The target was a MerR family transcriptional regulator.

Target sequence: MSSRRLGGTLEHQPQHLARPSSDQAVYGISVAAELLNVAPQTLRVYEARGLVEPSRTSGGTRRYSDDDLDRVRRIGELLAAGLNLAGVKLVLEMELETRRLRAELEEAHARLERERSSSTRSS

Starting antibody Fv, numbered sequentially along each chain: VH: QVQLVQSGAEVKKPGASVKVSCKASGYTFTKILMNWMRQAPGQGLEWMGWIITSTGIATYADKFQGRVTFTLDTSISTAYMELSRLRSDDTAVYYCARSSVAGIQSPFGKWGQGTLVTVSS VL: DVVMTQSPLSLPVTLGQPASISCRSSQSLLALDGWYALHWYLQKPGQSPQLLIYLASNRAWGVPDRFSGSGSGTDFTLKISRVEAEDVGVYYCMQNIQPPITFGQGTKLEIK

Predicted structure:
């Protein structure tokens, strides 16, 4: 119950060095909670509700990536805007799908540009 | 180290508007909730609303809806509260306070020093 | 709106003696994570409020261990085991289970 620490100045952690990729799980739950300035139990509840899915070590210890931290902040933003947890889950899923579709569209545009460039050179 | 520094005291006439600033020092302004409270002389604390600093979306307490506007200037890590159509019972100390956006039931950990607004004819 | 009711509103205490402040909410403050969305603040004379206890029972960083919080559901208590001169001020409970966020009326602690 008293394992949580909240408050203080930990929220402003400047980026000083080259970091692991944003999808690499590097933070234990206590560090993640400090960076987000929340109780660790908040992170456990979000995981239990399927809103965030941190990696686990072979010993079962949770590890969070920078992308996981951003997802937790996004959950909070949506809750603060008045959504319930079901709405938050839906919006996060829609945002992921929108990103996927945009990436596919950009890939399709790049293929078309390569085809146009190839046709121009053959002439 | 997080600090919230508010603009100085103001004296206004009824019907005017006031705009209070709240500047965050350091790297603490992004992705938080900035809360606004007021405290009339000799009275308790009253929540006016919050703004999500990453999106600019604000929630206002019903009592202030239509008279209060929260805005941001992220380039200088500053939040603003503007209260219009001032009345004498708007005389109060106005506070900003930050909380974690990642856990909206987290406490208000850092408070500004307060800004006295006096509304008198 | 969630109504927060503090008692007493005025609390004269002899130095070194215990003090106890009650806060009651009009509905449960139990959040989905199992913590109570109930926080205690002290406003010392001439100062802005400062966090003492968060989530009903956790002491904020730097708060002396003579301060403790307890309670569940709708009933919460702040205790000071031995009141010191620096404890003078107005104590507020606050709920943020849901907007609008609301405070108790305040308890003014004074040394007799």
């Amino acid at each position: 119950m008293s394992s949580r620490r909240l408050g203080g100045t930990l929220e402003h952690q400047p980026q000083h060095l080259a970091r692991p990729s944003s999808d690499q799980a590097v933070y234990g739950i206590s560090v993640a909670a400090e960076l987000l300035n929340v109780a660790p139990q908040t992170l456990r509840v979000y995981e239990a509700r399927g809103l965030v899915e941190p990696s686990r070590t072979s010993g079962g210890t949770r590890r969070y990536s920078d992308d996981d931290l951003d997802r937790v902040r996004r959950i909070g933003e949506l809750l603060a805007a008045g959504l319930n947890l079901a709405g938050v889950k839906l919006v996060l899923e829609m945002e992921l799908e929108t990103r996927r579709l945009r990436a596919e569209l950009e890939e399709a545009h790049a293929r078309l540009e390569r085809e146009r460039s190839s046709s121009t050179r053959s002439s | 180290q997080v600090q919230l520094v508010q603009s100085g005291a103001e004296v206004k006439k009824p019907g005017a508007s006031v705009k209070v600033s709240c500047k965050a020092s350091g790297y603490t302004f992004t992705k938080i909730l900035m809360n606004w409270m007021r405290q009339a002389p000799g009275q308790g604390l009253e929540w006016m609303g919050w703004i999500i600093t990453s999106t600019g979306i604000a929630t206002y307490a019903d009592k202030f809806q239509g008279r209060v506007t929260f805005t941001l200037d992220t380039s200088i890590s500053t939040a603003y509260m503007e209260l219009s159509r001032l009345r004498s019972d708007d005389t109060a100390v106005y506070y900003c306070a930050r909380s974690s956006v990642a856990g909206i039931q987290s406490p208000f950990g850092k408070w500004g020093q307060g800004t006295l607004v006096t509304v008198s004819s | 709106d969630v109504v927060m009711t503090q008692s007493p509103l005025s609390l004269p205490v002899t130095l070194g003696q215990p003090a106890s402040i009650s806060c009651r909410s009009s509905q449960s403050l139990l959040a989905l994570d199992g913590w109570y969305a109930l926080h205690w603040y002290l406003q010392k004379p001439g100062q802005s409020p400062q966090l003492l206890i968060y989530l009903a029972s956790n002491r904020a960083w730097g708060v002396p261990d003579r301060f403790s919080g307890s309670g569940s559901g709708t009933d919460f208590t702040l205790k000071i085991s031995r009141v010191e001169a620096e404890d003078v001020g107005v104590y507020y409970c606050m709920q943020n289970i849901q907007p609008p966020i609301t405070f108790g009326q305040g308890t003014k602690l004074e040394i007799k």

All structures and effects described here were computed, not measured, and real binding may differ.

What the heavy K31H/light L32R variant did to predicted binding, relative to the starting design, was improve it. Heavy K31, in CDR-H1, had held a positive charge against target R73, and histidine kept the packing without that charge. In CDR-L1, the new arginine still touched target L85 and also reached target R49, despite their like charges. Relief of repulsion at target R73 was a plausible cause, but the two edits were not separated. This variant became the reference, the best design so far.

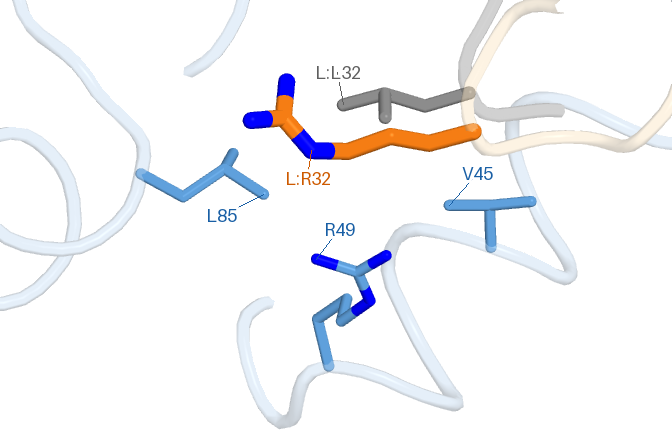
Light L32R beside target V45, R49 and L85, with the old side chain in gray, the new one in orange and target residues in blue. Each close-up shows one of several predicted models, with close polar atoms joined by dashes; only those that persist from model to model count as bonds in the text.

Next came heavy L33V/W50V, and the predicted call was much reduced binding. Both original side chains had rested on target A80, and heavy W50, in CDR-H2, had also hydrogen-bonded to its backbone. The variant could not be placed reliably on the target. Valine is shorter than either residue and has no side-chain donor, so the pair probably lost their hold on target A80.

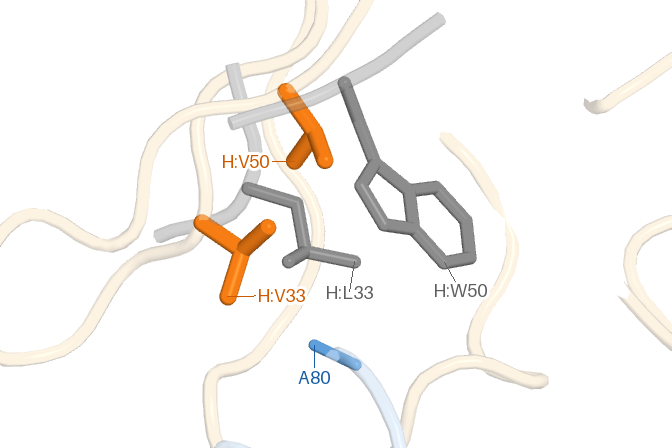
Heavy L33V/W50V around target A80.

Heavy I32Y greatly improved predicted affinity for the target. The isoleucine, in CDR-H1, had made no consistent contact, whereas tyrosine lay against target N37, a loop residue that its larger ring was presumably better able to reach. The pose also shifted: heavy H31 gained a hydrogen bond to target R73, heavy V101 and A102 picked up packing on that arginine, and light R32 stopped packing against target R49. The edit was carried into the reference.

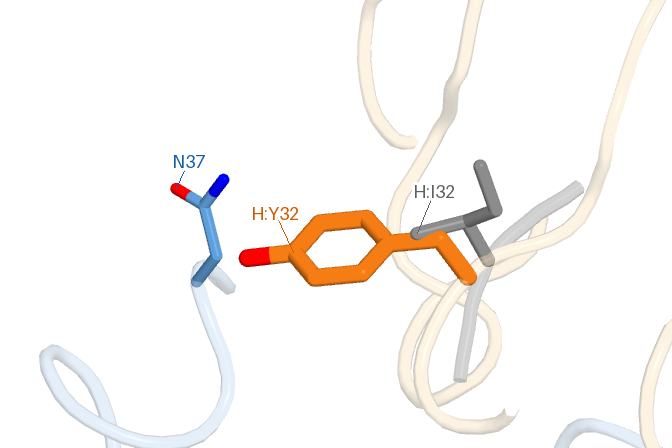
Heavy I32Y beside target N37.

What heavy Y32T/S100M did to modelled binding was reduce it sharply. In the reference, both positions had touched target N37, and heavy S100, in CDR-H3, had hydrogen-bonded to the backbone of target L36. No trustworthy pose emerged for the variant. Losing the ring, replacing a small hydroxyl side chain with a long nonpolar one, or both could have been responsible.

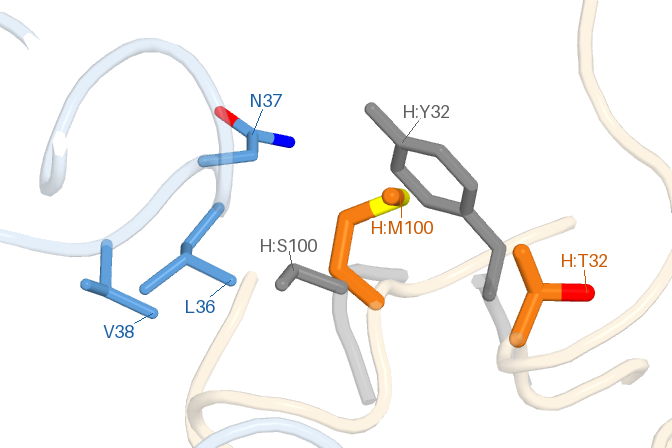
Heavy Y32T/S100M near target L36, N37 and V38.

For heavy V101Q/A102Q, the prediction was far weaker binding. Within CDR-H3, heavy V101 had sat against target R73 and E77, while heavy A102 had touched target L36 and R73 and made a hydrogen bond through its own backbone to target Y46. With two glutamines the placement became uncertain, suggesting that long polar side chains fitted poorly this close to the target helices.

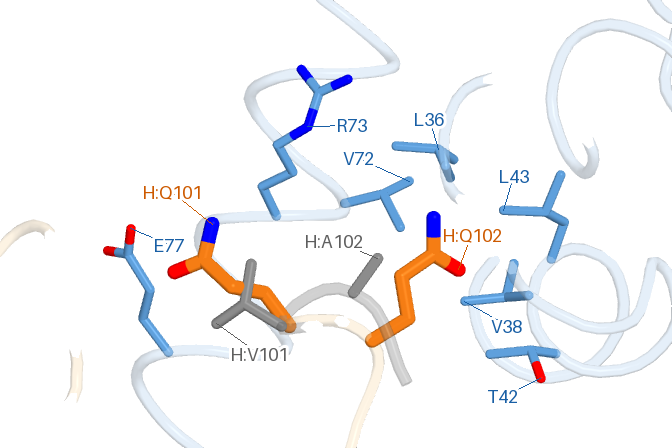
Heavy V101Q/A102Q laid onto the reference pose, among target residues including L36, V72, R73 and E77.

Heavy H31S/light R32S substantially weakened expected affinity. Serine at heavy 31 still touched target R73 but lacked the histidine's hydrogen bond, and serine at light 32 only grazed target R49 and L85. Both side chains may have been too short to engage fully, though the loss could not be assigned to either alone.

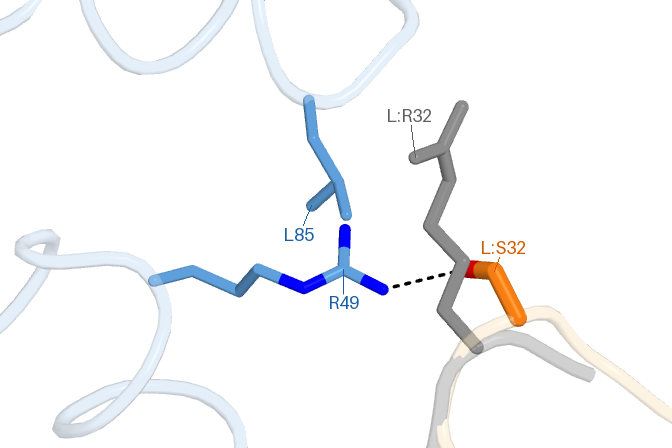
Light R32S beside target R49 and L85.

The effect of heavy I52M on computed binding was a large reduction. The isoleucine, in CDR-H2, had contacted target E77, A80 and A81, and methionine kept only the first of these. Heavy L33 also came away from target A80, and heavy W50 lost its hydrogen bond there. Since both side chains are hydrophobic, the branched shape of isoleucine seemed to be what seated this cluster on the helix.

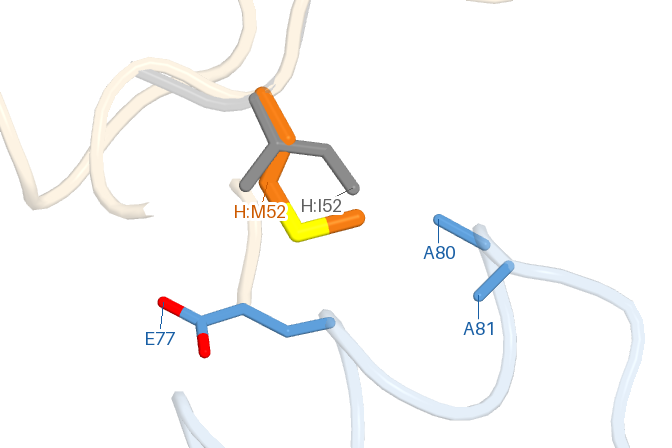
Heavy I52M near target E77, A80 and A81, with the reference binder laid onto the variant's pose.

Heavy T59L/A102L came next, with a predicted call of much poorer binding. Heavy T59, in CDR-H2, had only brushed target A80, while heavy A102 had been tucked against target L36 and R73. The variant had no dependable pose from which to read new contacts. Crowding at heavy 102 was a reasonable guess, but an effect of heavy T59L could not be excluded.

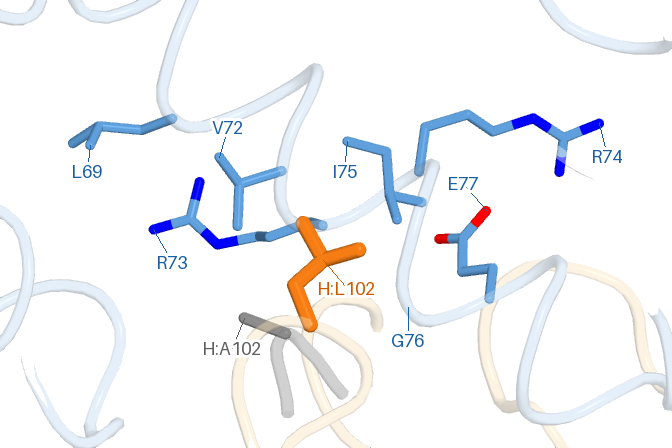
Heavy A102L laid onto the reference pose, alongside target residues including V72, R73, G76 and E77.

Heavy I104L left predicted affinity essentially as it was. Leucine at this CDR-H3 position met target L79 and A80 just as isoleucine had, so the patch apparently accepted either branching pattern in a hydrophobic side chain of this size. The reference kept its isoleucine.

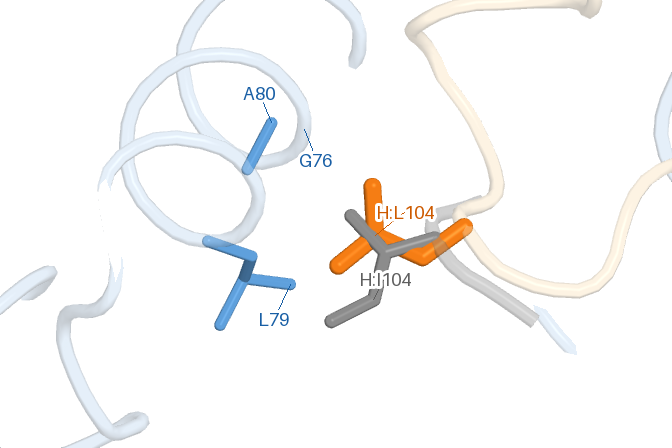
Heavy I104L beside target G76, L79 and A80.

What heavy Y32N did to expected binding was lower it steeply. Tyrosine had leaned on target N37, but asparagine found no lasting partner. Among other rearrangements, heavy H31 moved its hydrogen bond from target R73 to E77, heavy V101 gained contact with target G76, and heavy L33 lost contact with target A80. This single edit suggested that a small polar group could not stand in for the ring.

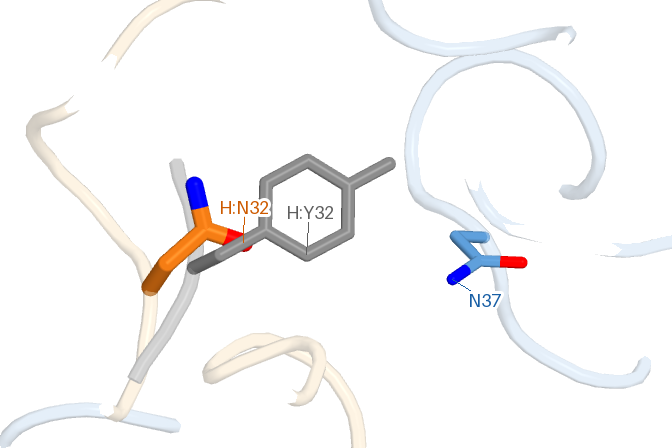
Heavy Y32N beside target N37.

For heavy V101H, the predicted call was greatly reduced binding. Valine had touched both target R73 and E77, whereas histidine retained only the glutamate. The pose moved, and neighbouring heavy A102 also lost target R73. The bulkier ring probably displaced this part of CDR-H3 from its seat on the helix.

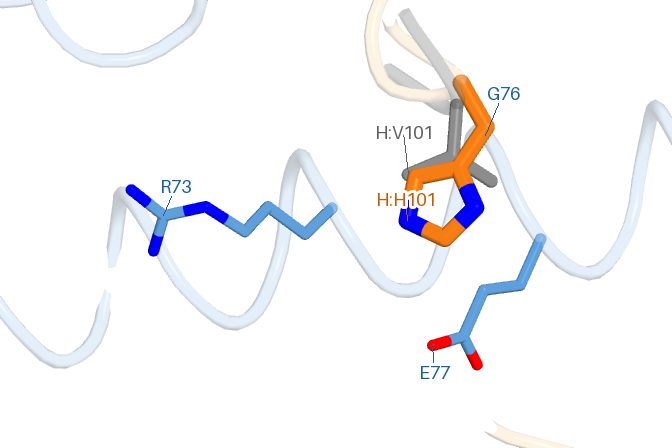
Heavy V101H near target R73, G76 and E77.

Heavy G109D/light R32L improved modelled affinity. The glycine, in CDR-H3, had had no stable contact, and aspartate added a hydrogen bond to target N37, whose amide is a suitable donor for a carboxylate. Returning light 32 to leucine preserved packing on target L85 and removed a positive charge near target R49. Either edit could have helped, and both were carried into the reference.

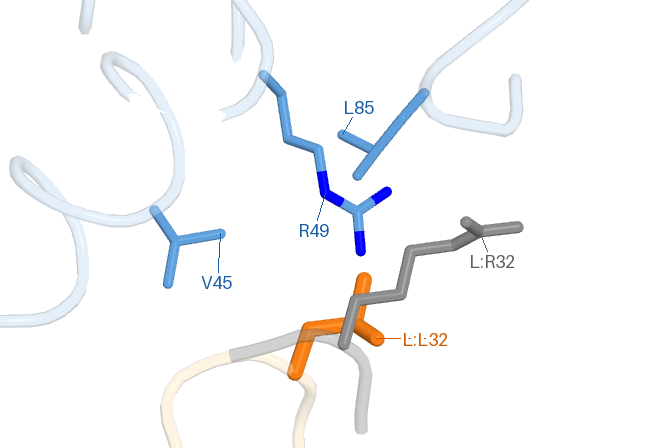
Light R32L beside target V45, R49 and L85.

What heavy H31Y/V101P did to predicted binding, relative to this reference, was reduce it severely. Tyrosine packed against target R73 as histidine had, but proline touched target G76 and E77 in place of R73 and E77. The pose shifted, heavy Y32 lost a hydrogen bond to target N37, heavy S100 lost its packing there, and heavy I104 left target G76. Proline may have reshaped CDR-H3, although the larger ring at heavy 31 could also have moved the binder.

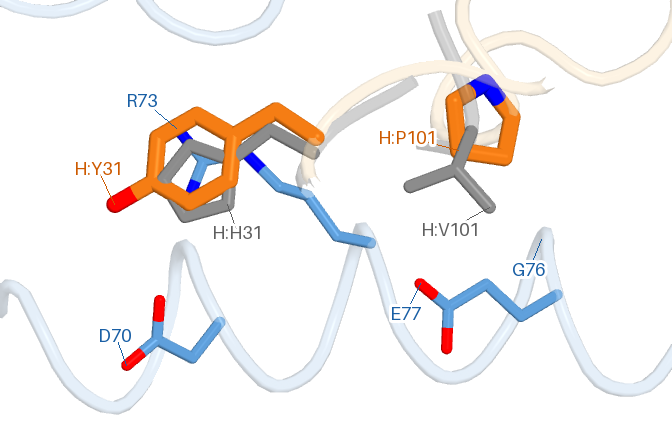
Heavy H31Y/V101P near target D70, R73, G76 and E77.

With heavy Y32N/A102M, the prediction was far weaker binding. The edits replaced the tyrosine bonded to target N37 and the alanine fitted against target L36 and R73, and the resulting pose was too uncertain to interpret. Heavy Y32N had already been costly alone, so this variant said little about the methionine itself.

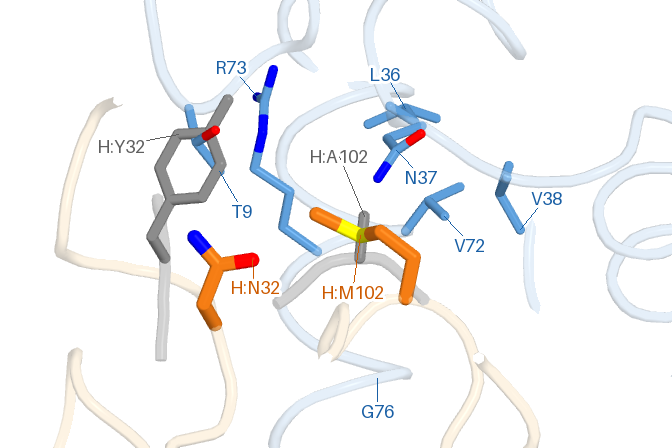
Heavy Y32N/A102M among target residues including L36, N37, V72 and R73.

The best design overall carried heavy K31H/I32Y/G109D with the starting light chain, and it was predicted to bind far better than the starting design, with a confidently modelled interface.

Final sequence: VH: QVQLVQSGAEVKKPGASVKVSCKASGYTFTHYLMNWMRQAPGQGLEWMGWIITSTGIATYADKFQGRVTFTLDTSISTAYMELSRLRSDDTAVYYCARSSVAGIQSPFDKWGQGTLVTVSS VL: DVVMTQSPLSLPVTLGQPASISCRSSQSLLALDGWYALHWYLQKPGQSPQLLIYLASNRAWGVPDRFSGSGSGTDFTLKISRVEAEDVGVYYCMQNIQPPITFGQGTKLEIK

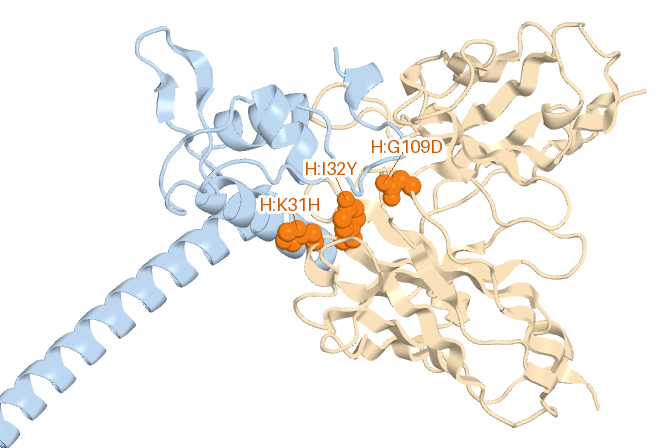
The whole final complex, with the target in pale blue, the binder in pale orange and side chains that differ from the start as orange spheres.

The predictions favored a binder that held both the target helix spanning R73 to A81 and the target loop at N37. On the helix, that meant branched hydrophobic side chains: isoleucine at heavy 52, valine at heavy 101, and isoleucine or leucine at heavy 104. Paired edits also supported histidine at heavy 31, a small alanine at heavy 102, and heavy L33 and W50 around target A80. At the loop, tyrosine at heavy 32 had the clearest support, accompanied by short hydrogen-bonding side chains at heavy S100 and D109. Light L32 supplied an uncharged contact with target L85, while light D33 and W35 contacted the target between A39 and V45 but were never varied.

The predictions disfavored methionine at heavy 52, histidine at heavy 101 and loss of the ring at heavy 32. Less directly, they argued against enlarging heavy 100 or 102, shrinking heavy 33 and 50, and placing positive charge beside target R73.